The target is a peptidase A2 domain-containing protein, possibly a single domain of it.

Target sequence: MEIEFDFREEQSRIFGQILRPVAEVTFINNEKEVLEYPYVDSGADISLIPKSVGNFLGFEIGKADEITEIKGIGERGVPIIIKKAKIRIGEKLFETRIAWALIEEVPLLLGRTDVFNLFDICFEKNKKTIFSE

Starting minibinder sequence: SLERANRRRQEALSRMEAEIREYEARWGKGAGEPPDEDDALERRIAKAELRAYRGILSRGEPDEAPAVARHRRRLLRKAERLLRLLQ

All structures and binding changes described here come from computational prediction, not from laboratory measurement.

## Mutant 1: A52G/R74E

In the starting design, A52 in binder helix 2 rests against target P79 and I103, while R74 in helix 3 has no regular contact with the target. The mutant ranks better and becomes the parent. G52 only grazes target G77, P79 and I103, and E74 stays out of the interface. Removing a methyl group may let the helix sit more comfortably, but the two mutations cannot be separated here.

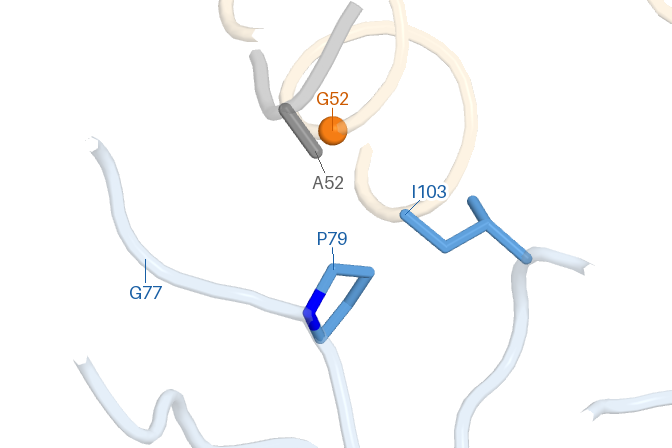
A52G beside target G77, P79 and I103, with the old side chain in gray, the new one in orange and target residues in blue. These views use one predicted model apiece and draw its polar contacts as dashes; the text counts only contacts that most of the models share.

## Mutant 2: L41I/I56L

Both mutations lie in helix 2, where L41 lies against target I61 and G62, and I56 against target E105. This mutant ranks far worse, and the parent is kept. The model cannot place it reliably on the target. Since leucine and isoleucine differ only in branching, side-chain shape probably matters at one or both positions.

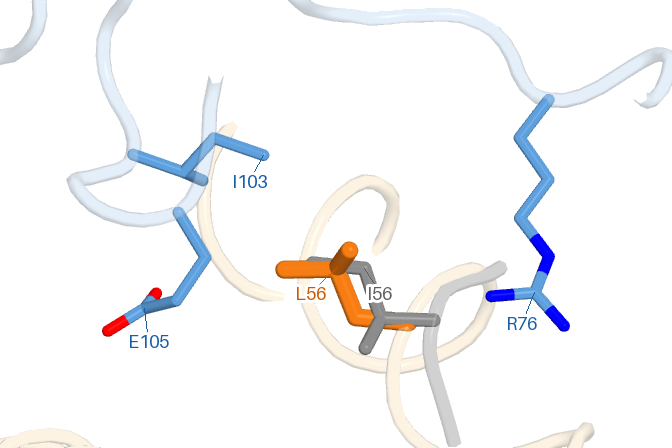
I56L with target R76, I103 and E105.

## Mutant 3: R44Y/Y53M/D63Y

In helix 2, R44 hydrogen-bonds to the backbone of target D65 and Y53 leans on target I103. D63, in a binder loop, brushes target R13. The combination ranks far worse and is dropped. No dependable binding arrangement emerges. Losing the arginine's hydrogen bond or the tyrosine's broad ring could be responsible, although no single mutation can be blamed.

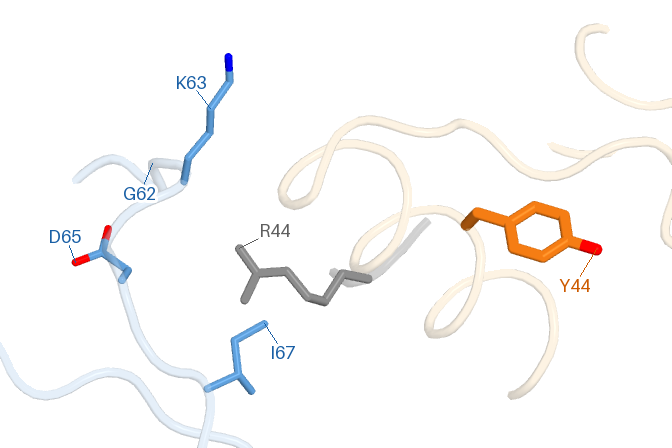
R44Y, overlaid on the parent's pose, with target G62, K63, D65 and I67.

## Mutant 4: E19Q/E37D/R84A

E19 in helix 1 forms a salt bridge with target K51, and E37 in helix 2 forms one with target K63. R84 in helix 3 does not consistently reach the target. Together the mutations rank better, and all are carried forward.

The shorter D37 keeps the salt bridge and also nestles against target K63, whereas Q19 only skims target K51. A84 remains outside the interface, and binder A12 gains contact with target E105. A closer fit at position 37 may contribute, and the bridge from position 19 appears dispensable.

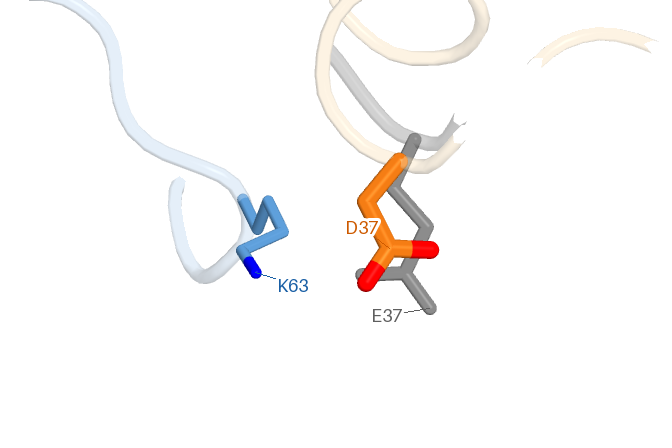
E37D with target K63.

## Mutant 5: E49M/R59V

E49 in helix 2 is salt-bridged to target K51, and the binder's loop residue R59 donates a hydrogen bond to the backbone of target G74. The ranking is essentially unchanged, so the parent stays. M49 lies against target L102 and I103, V59 has no lasting contact, and binder A48 loses touch with target I67. The new hydrophobic contact may offset the lost interactions, or none of them may matter much.

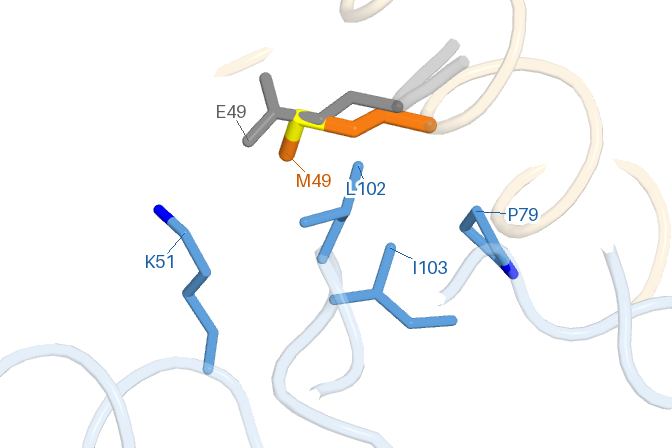
E49M with target K51, P79, L102 and I103.

## Mutant 6: G52A/R59N

G52 sits lightly against target G77, P79 and I103, while R59 makes its hydrogen bond to target G74. This pair ranks worse and is not retained.

A52 presses on target P79 and I103, and N59 makes no regular contact. Binder A48 shifts from target I67 to P79, and binder A12 and I56 both lose target E105. These changes suggest that the methyl group nudges the binder out of position. That agrees with mutant 1, although R59N may share the cost.

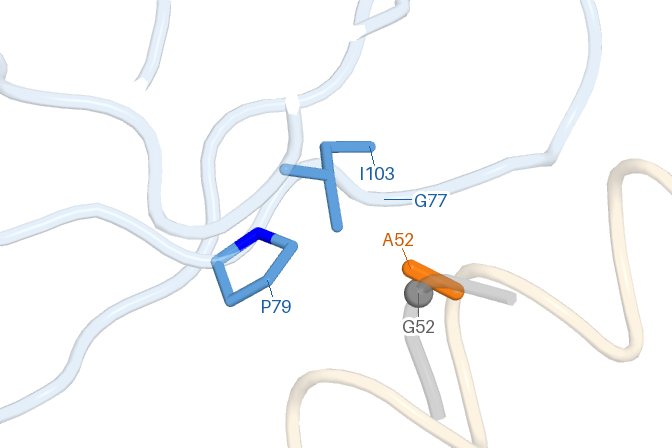
G52A with target G77, P79 and I103.

## Mutant 7: D37E/L41I

These helix 2 positions face the same target loop: D37 pairs with target K63, and L41 covers target I61, G62 and K63. The mutant ranks far worse, leaving the parent in place.

E37 preserves both the salt bridge and the packing, but I41 reaches only target K63. Because earlier parents tolerated E37, L41I is the likelier cause. Isoleucine branches next to the backbone and apparently cannot spread over the loop as leucine does.

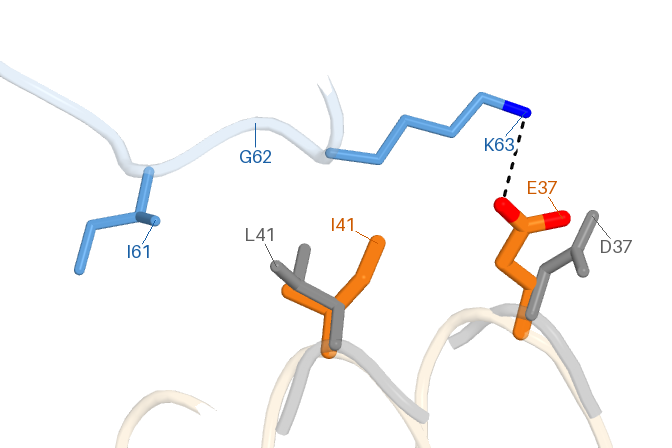
L41I and D37E with target I61, G62 and K63.

## Mutant 8: L41A/Y53H

The mutations replace L41, which spans target I61 to K63, and Y53, which meets target I103. The result ranks far worse and is discarded. A41 no longer holds any contact with the target, while H53 still meets target I103 and binder R44 picks up target I67. The loss of leucine's nonpolar surface is the most evident explanation, though the smaller, more polar histidine may also contribute.

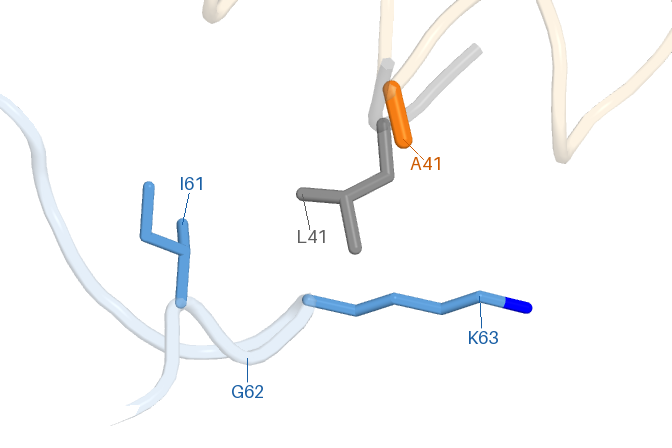
L41A with target I61, G62 and K63.

## Mutant 9: L41P/R59F

Here the mutations remove the side chain of L41 from target I61, G62 and K63, and that of R59 from the backbone of target G74. The mutant ranks far worse than the parent, which is kept. Its position on the target is uncertain. Proline lacks leucine's reach and the backbone NH needed for helical hydrogen bonding, so it could both remove the contact and distort helix 2. The effect of F59 is unresolved.

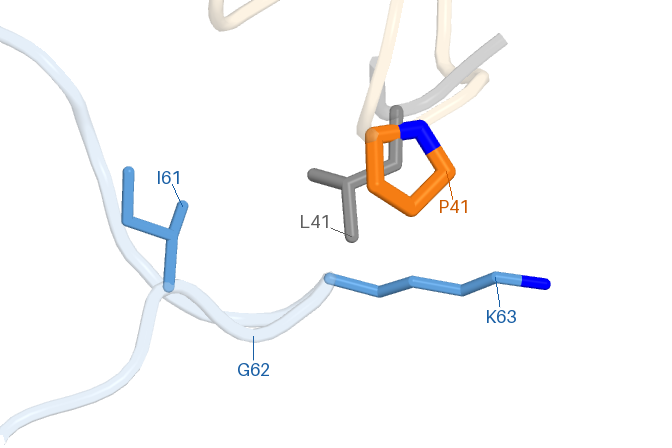
L41P with target I61, G62 and K63.

## Mutant 10: R15E/D63M

R15 in helix 1 lies along target E104 and forms a salt bridge with target E105. The binder's D63 forms another with target R13. Replacing both ranks far worse, and neither mutation is kept. E15 puts a negative charge beside target E105, and M63 makes no persistent contact. Repulsion at this acidic loop is a plausible cause, possibly compounded by the loss of the bridge to target R13.

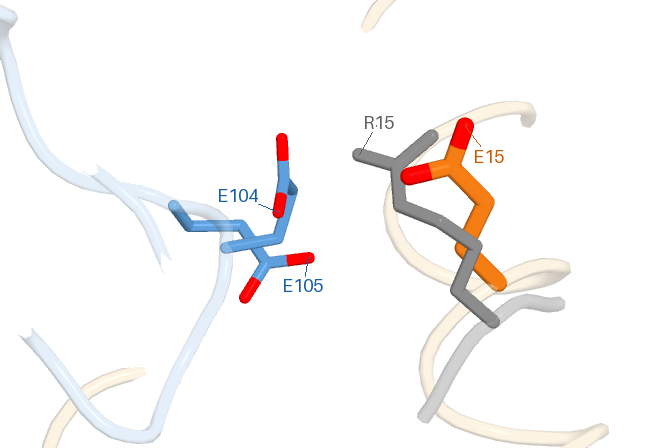
R15E with target E104 and E105.

## Mutant 11: M16N

M16 in helix 1 makes only marginal contact with target E105. Its mutation alone ranks far worse and is rejected. N16 touches target E105 just as lightly, while binder A12 loses that residue and binder I56 gains target I103. These small shifts do not explain so large a drop. Asparagine is polar and a poor helix former, so it may disturb the binder's own structure.

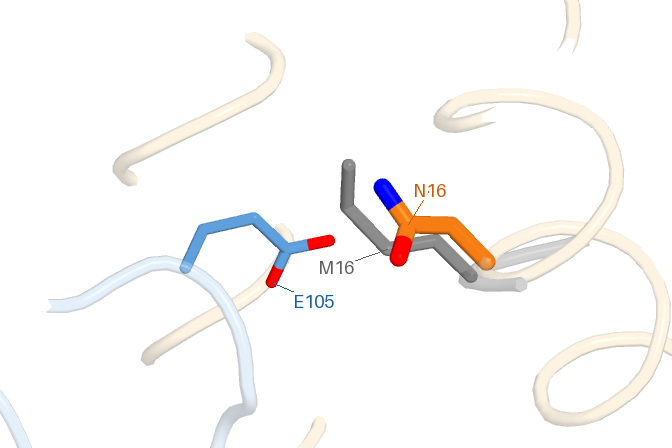
M16N with target E105.

## Mutant 12: R15Y/L41Q/I56K

In the parent, R15 engages target E104 and E105, L41 covers target I61 to K63, and I56 lies against target R76 and E105. The triple mutant ranks far worse and is set aside. The prediction settles on no trustworthy complex. Y15 cannot form a salt bridge, Q41 makes a hydrophobic position polar, and K56 could bring positive charge near target R76. Any of these might account for the loss.

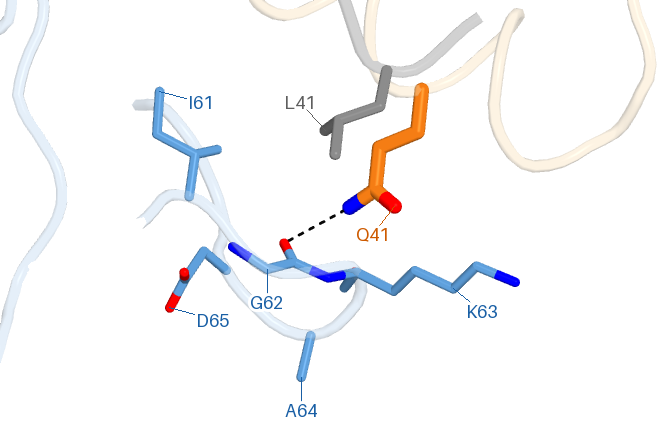
L41Q with target I61, G62, K63, A64 and D65.

## Mutant 13: G55E

G55 in helix 2 just brushes target R76. With glutamate here the design ranks worse, so glycine stays. E55 lies against target R76 but forms no salt bridge, despite the opposite charges. The added side chain may crowd this strand of the target, or become partly buried without a compensating ion pair.

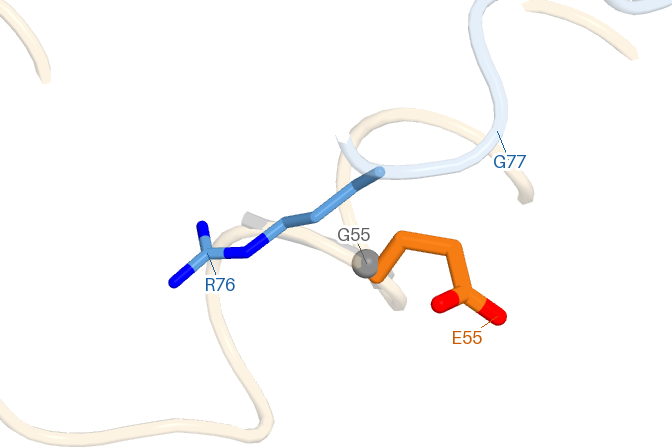
G55E with target R76 and G77.

## Mutant 14: E49Q

This mutation removes the charge from E49, the helix 2 residue that forms a salt bridge with target K51. The mutant ranks better and takes over as the parent.

Q49 gives up the bridge, hydrogen-bonds to the backbone of target L102, and fits against target L102 and I103. Unlike a carboxylate, its amide can donate a hydrogen bond, and it is easier to bury beside nonpolar residues. M49 reached the same residues in mutant 5 without a gain, which suggests that the hydrogen bond matters, although that mutant also carried R59V.

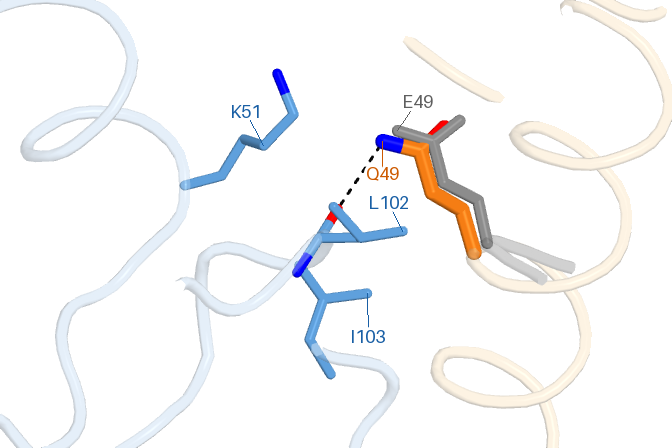
E49Q with target K51, L102 and I103.

## Mutant 15: D37P/L41P/A48G

Along helix 2, D37 pairs with target K63, L41 covers target I61 to K63, and A48 touches target I67. This set ranks far worse, and the parent is unchanged. The mutant has no reliable predicted placement. Proline and glycine both tend to destabilize helices, so the mutations probably weaken the main binding helix as well as removing contacting side chains.

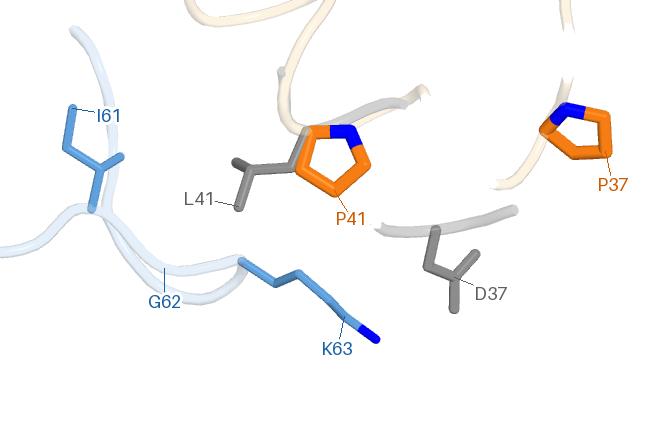
L41P and D37P, overlaid on the parent's pose, with target I61, G62 and K63.

## Mutant 16: R44A/Y53D

R44 supplies the hydrogen bond to the backbone of target D65, and Y53 rests on target I103. Mutating the two ranks far worse, so both are retained. The model finds no convincing way to seat this binder. Alanine cannot make the side-chain hydrogen bond, and aspartate would put a charge against a hydrophobic residue. As in mutant 3, the two positions change together, leaving their separate importance unknown.

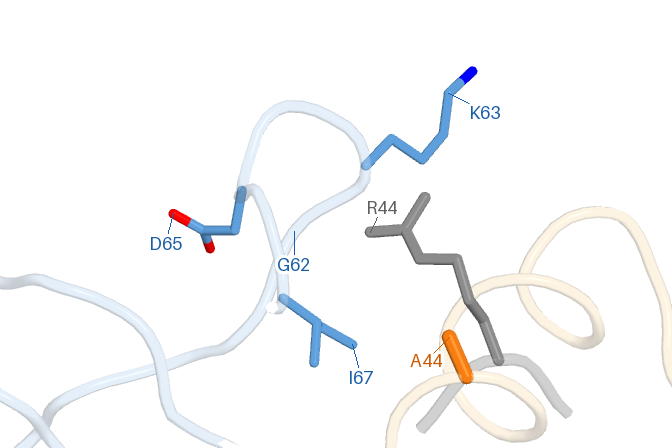
R44A, overlaid on the parent's pose, with target G62, K63, D65 and I67.

## Mutant 17: R15V/R44K

Both mutations replace arginines: R15, which engages target E104 and E105, and R44, which bonds to the backbone of target D65. The design ranks worse and is not carried forward.

V15 makes only glancing contact with the two glutamates, and K44 rests against target I67 without the hydrogen bond. Positive charge alone thus seems insufficient to reproduce the arginine's contact at position 44. Either lost interaction could explain the decline.

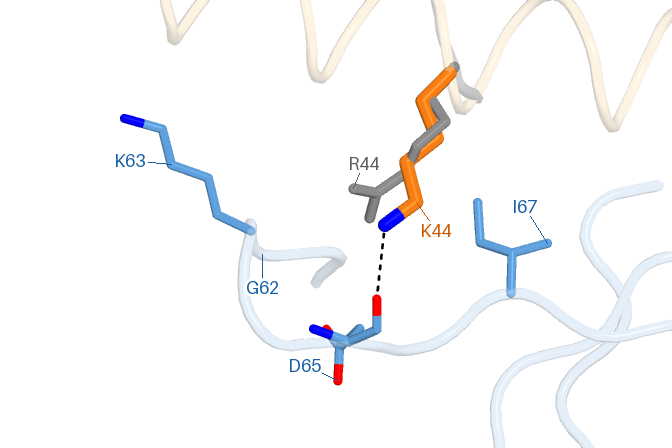
R44K with target G62, K63, D65 and I67.

## Mutant 18: A48F

A48, in the middle of helix 2, sets its methyl group against target I67. Phenylalanine at this position ranks far worse, and alanine is kept. The modelled complex is too uncertain to assign new contacts. The helix probably approaches the target too closely here to accommodate an aromatic ring, however hydrophobic the surroundings.

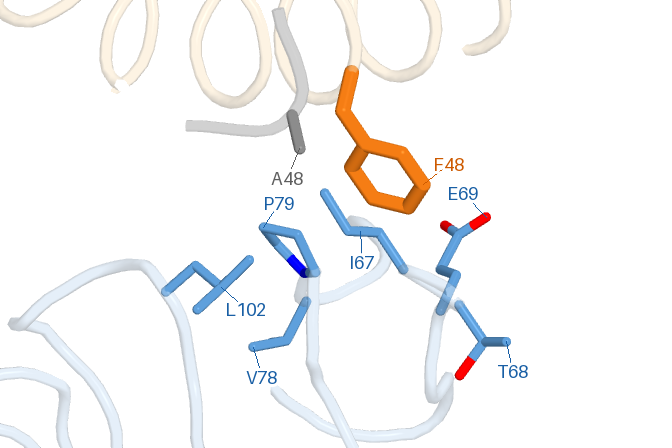
A48F with target I67, T68, E69, V78, P79 and L102.

## Final design and target preferences

The best design is mutant 14, which carries E19Q/E37D/E49Q/A52G/R74E/R84A. It ranks far better than the starting design, and its interface is predicted with confidence.

Final sequence: SLERANRRRQEALSRMEAQIREYEARWGKGAGEPPDDDDALERRIAKAQLRGYRGILSRGEPDEAPAVARHRRELLRKAERLLALLQ

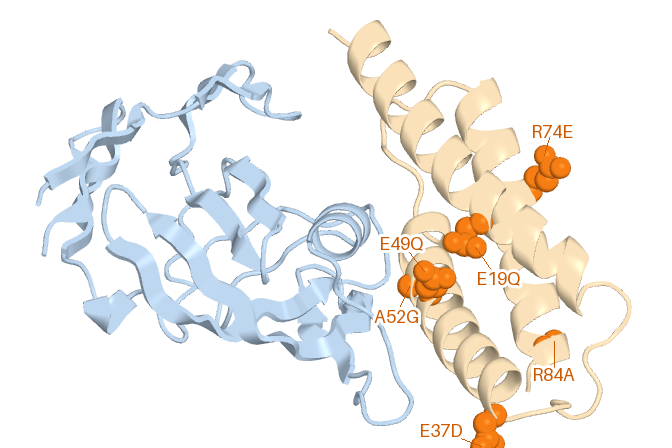
The final complex, with the target in pale blue, the binder in pale orange and side chains that differ from the start as orange spheres.

The predictions favor an interface carried mainly by binder helix 2. They favor leucine at position 41, covering target I61 to K63: every mutant that replaces it ranks far worse, though each also has other mutations. Binder I45 on target I61, Y53 on target I103 and I56 on target E105 add further packing, but none is tested alone. Small residues are preferred where the helix appears to run close to the target, namely alanine at 48, glycine at 55 and probably glycine at 52.

Among polar residues, the predictions favor an acid at binder position 37 for target K63, and arginines at 15 for target E105 and at 44 for the backbone of target D65. At 49, a neutral glutamine bonded to the backbone of target L102 is preferred over a salt bridge to target K51. Methionine is favored over asparagine at 16. In the final binder's loop, P62 rests on target R13 and R59 lies near the similarly charged target R76, and neither contact is shown to help.

The predictions argue against bulk at binder positions 48 and 55, an acid facing target E105, prolines in helix 2, and shorter, polar or differently branched substitutes for L41.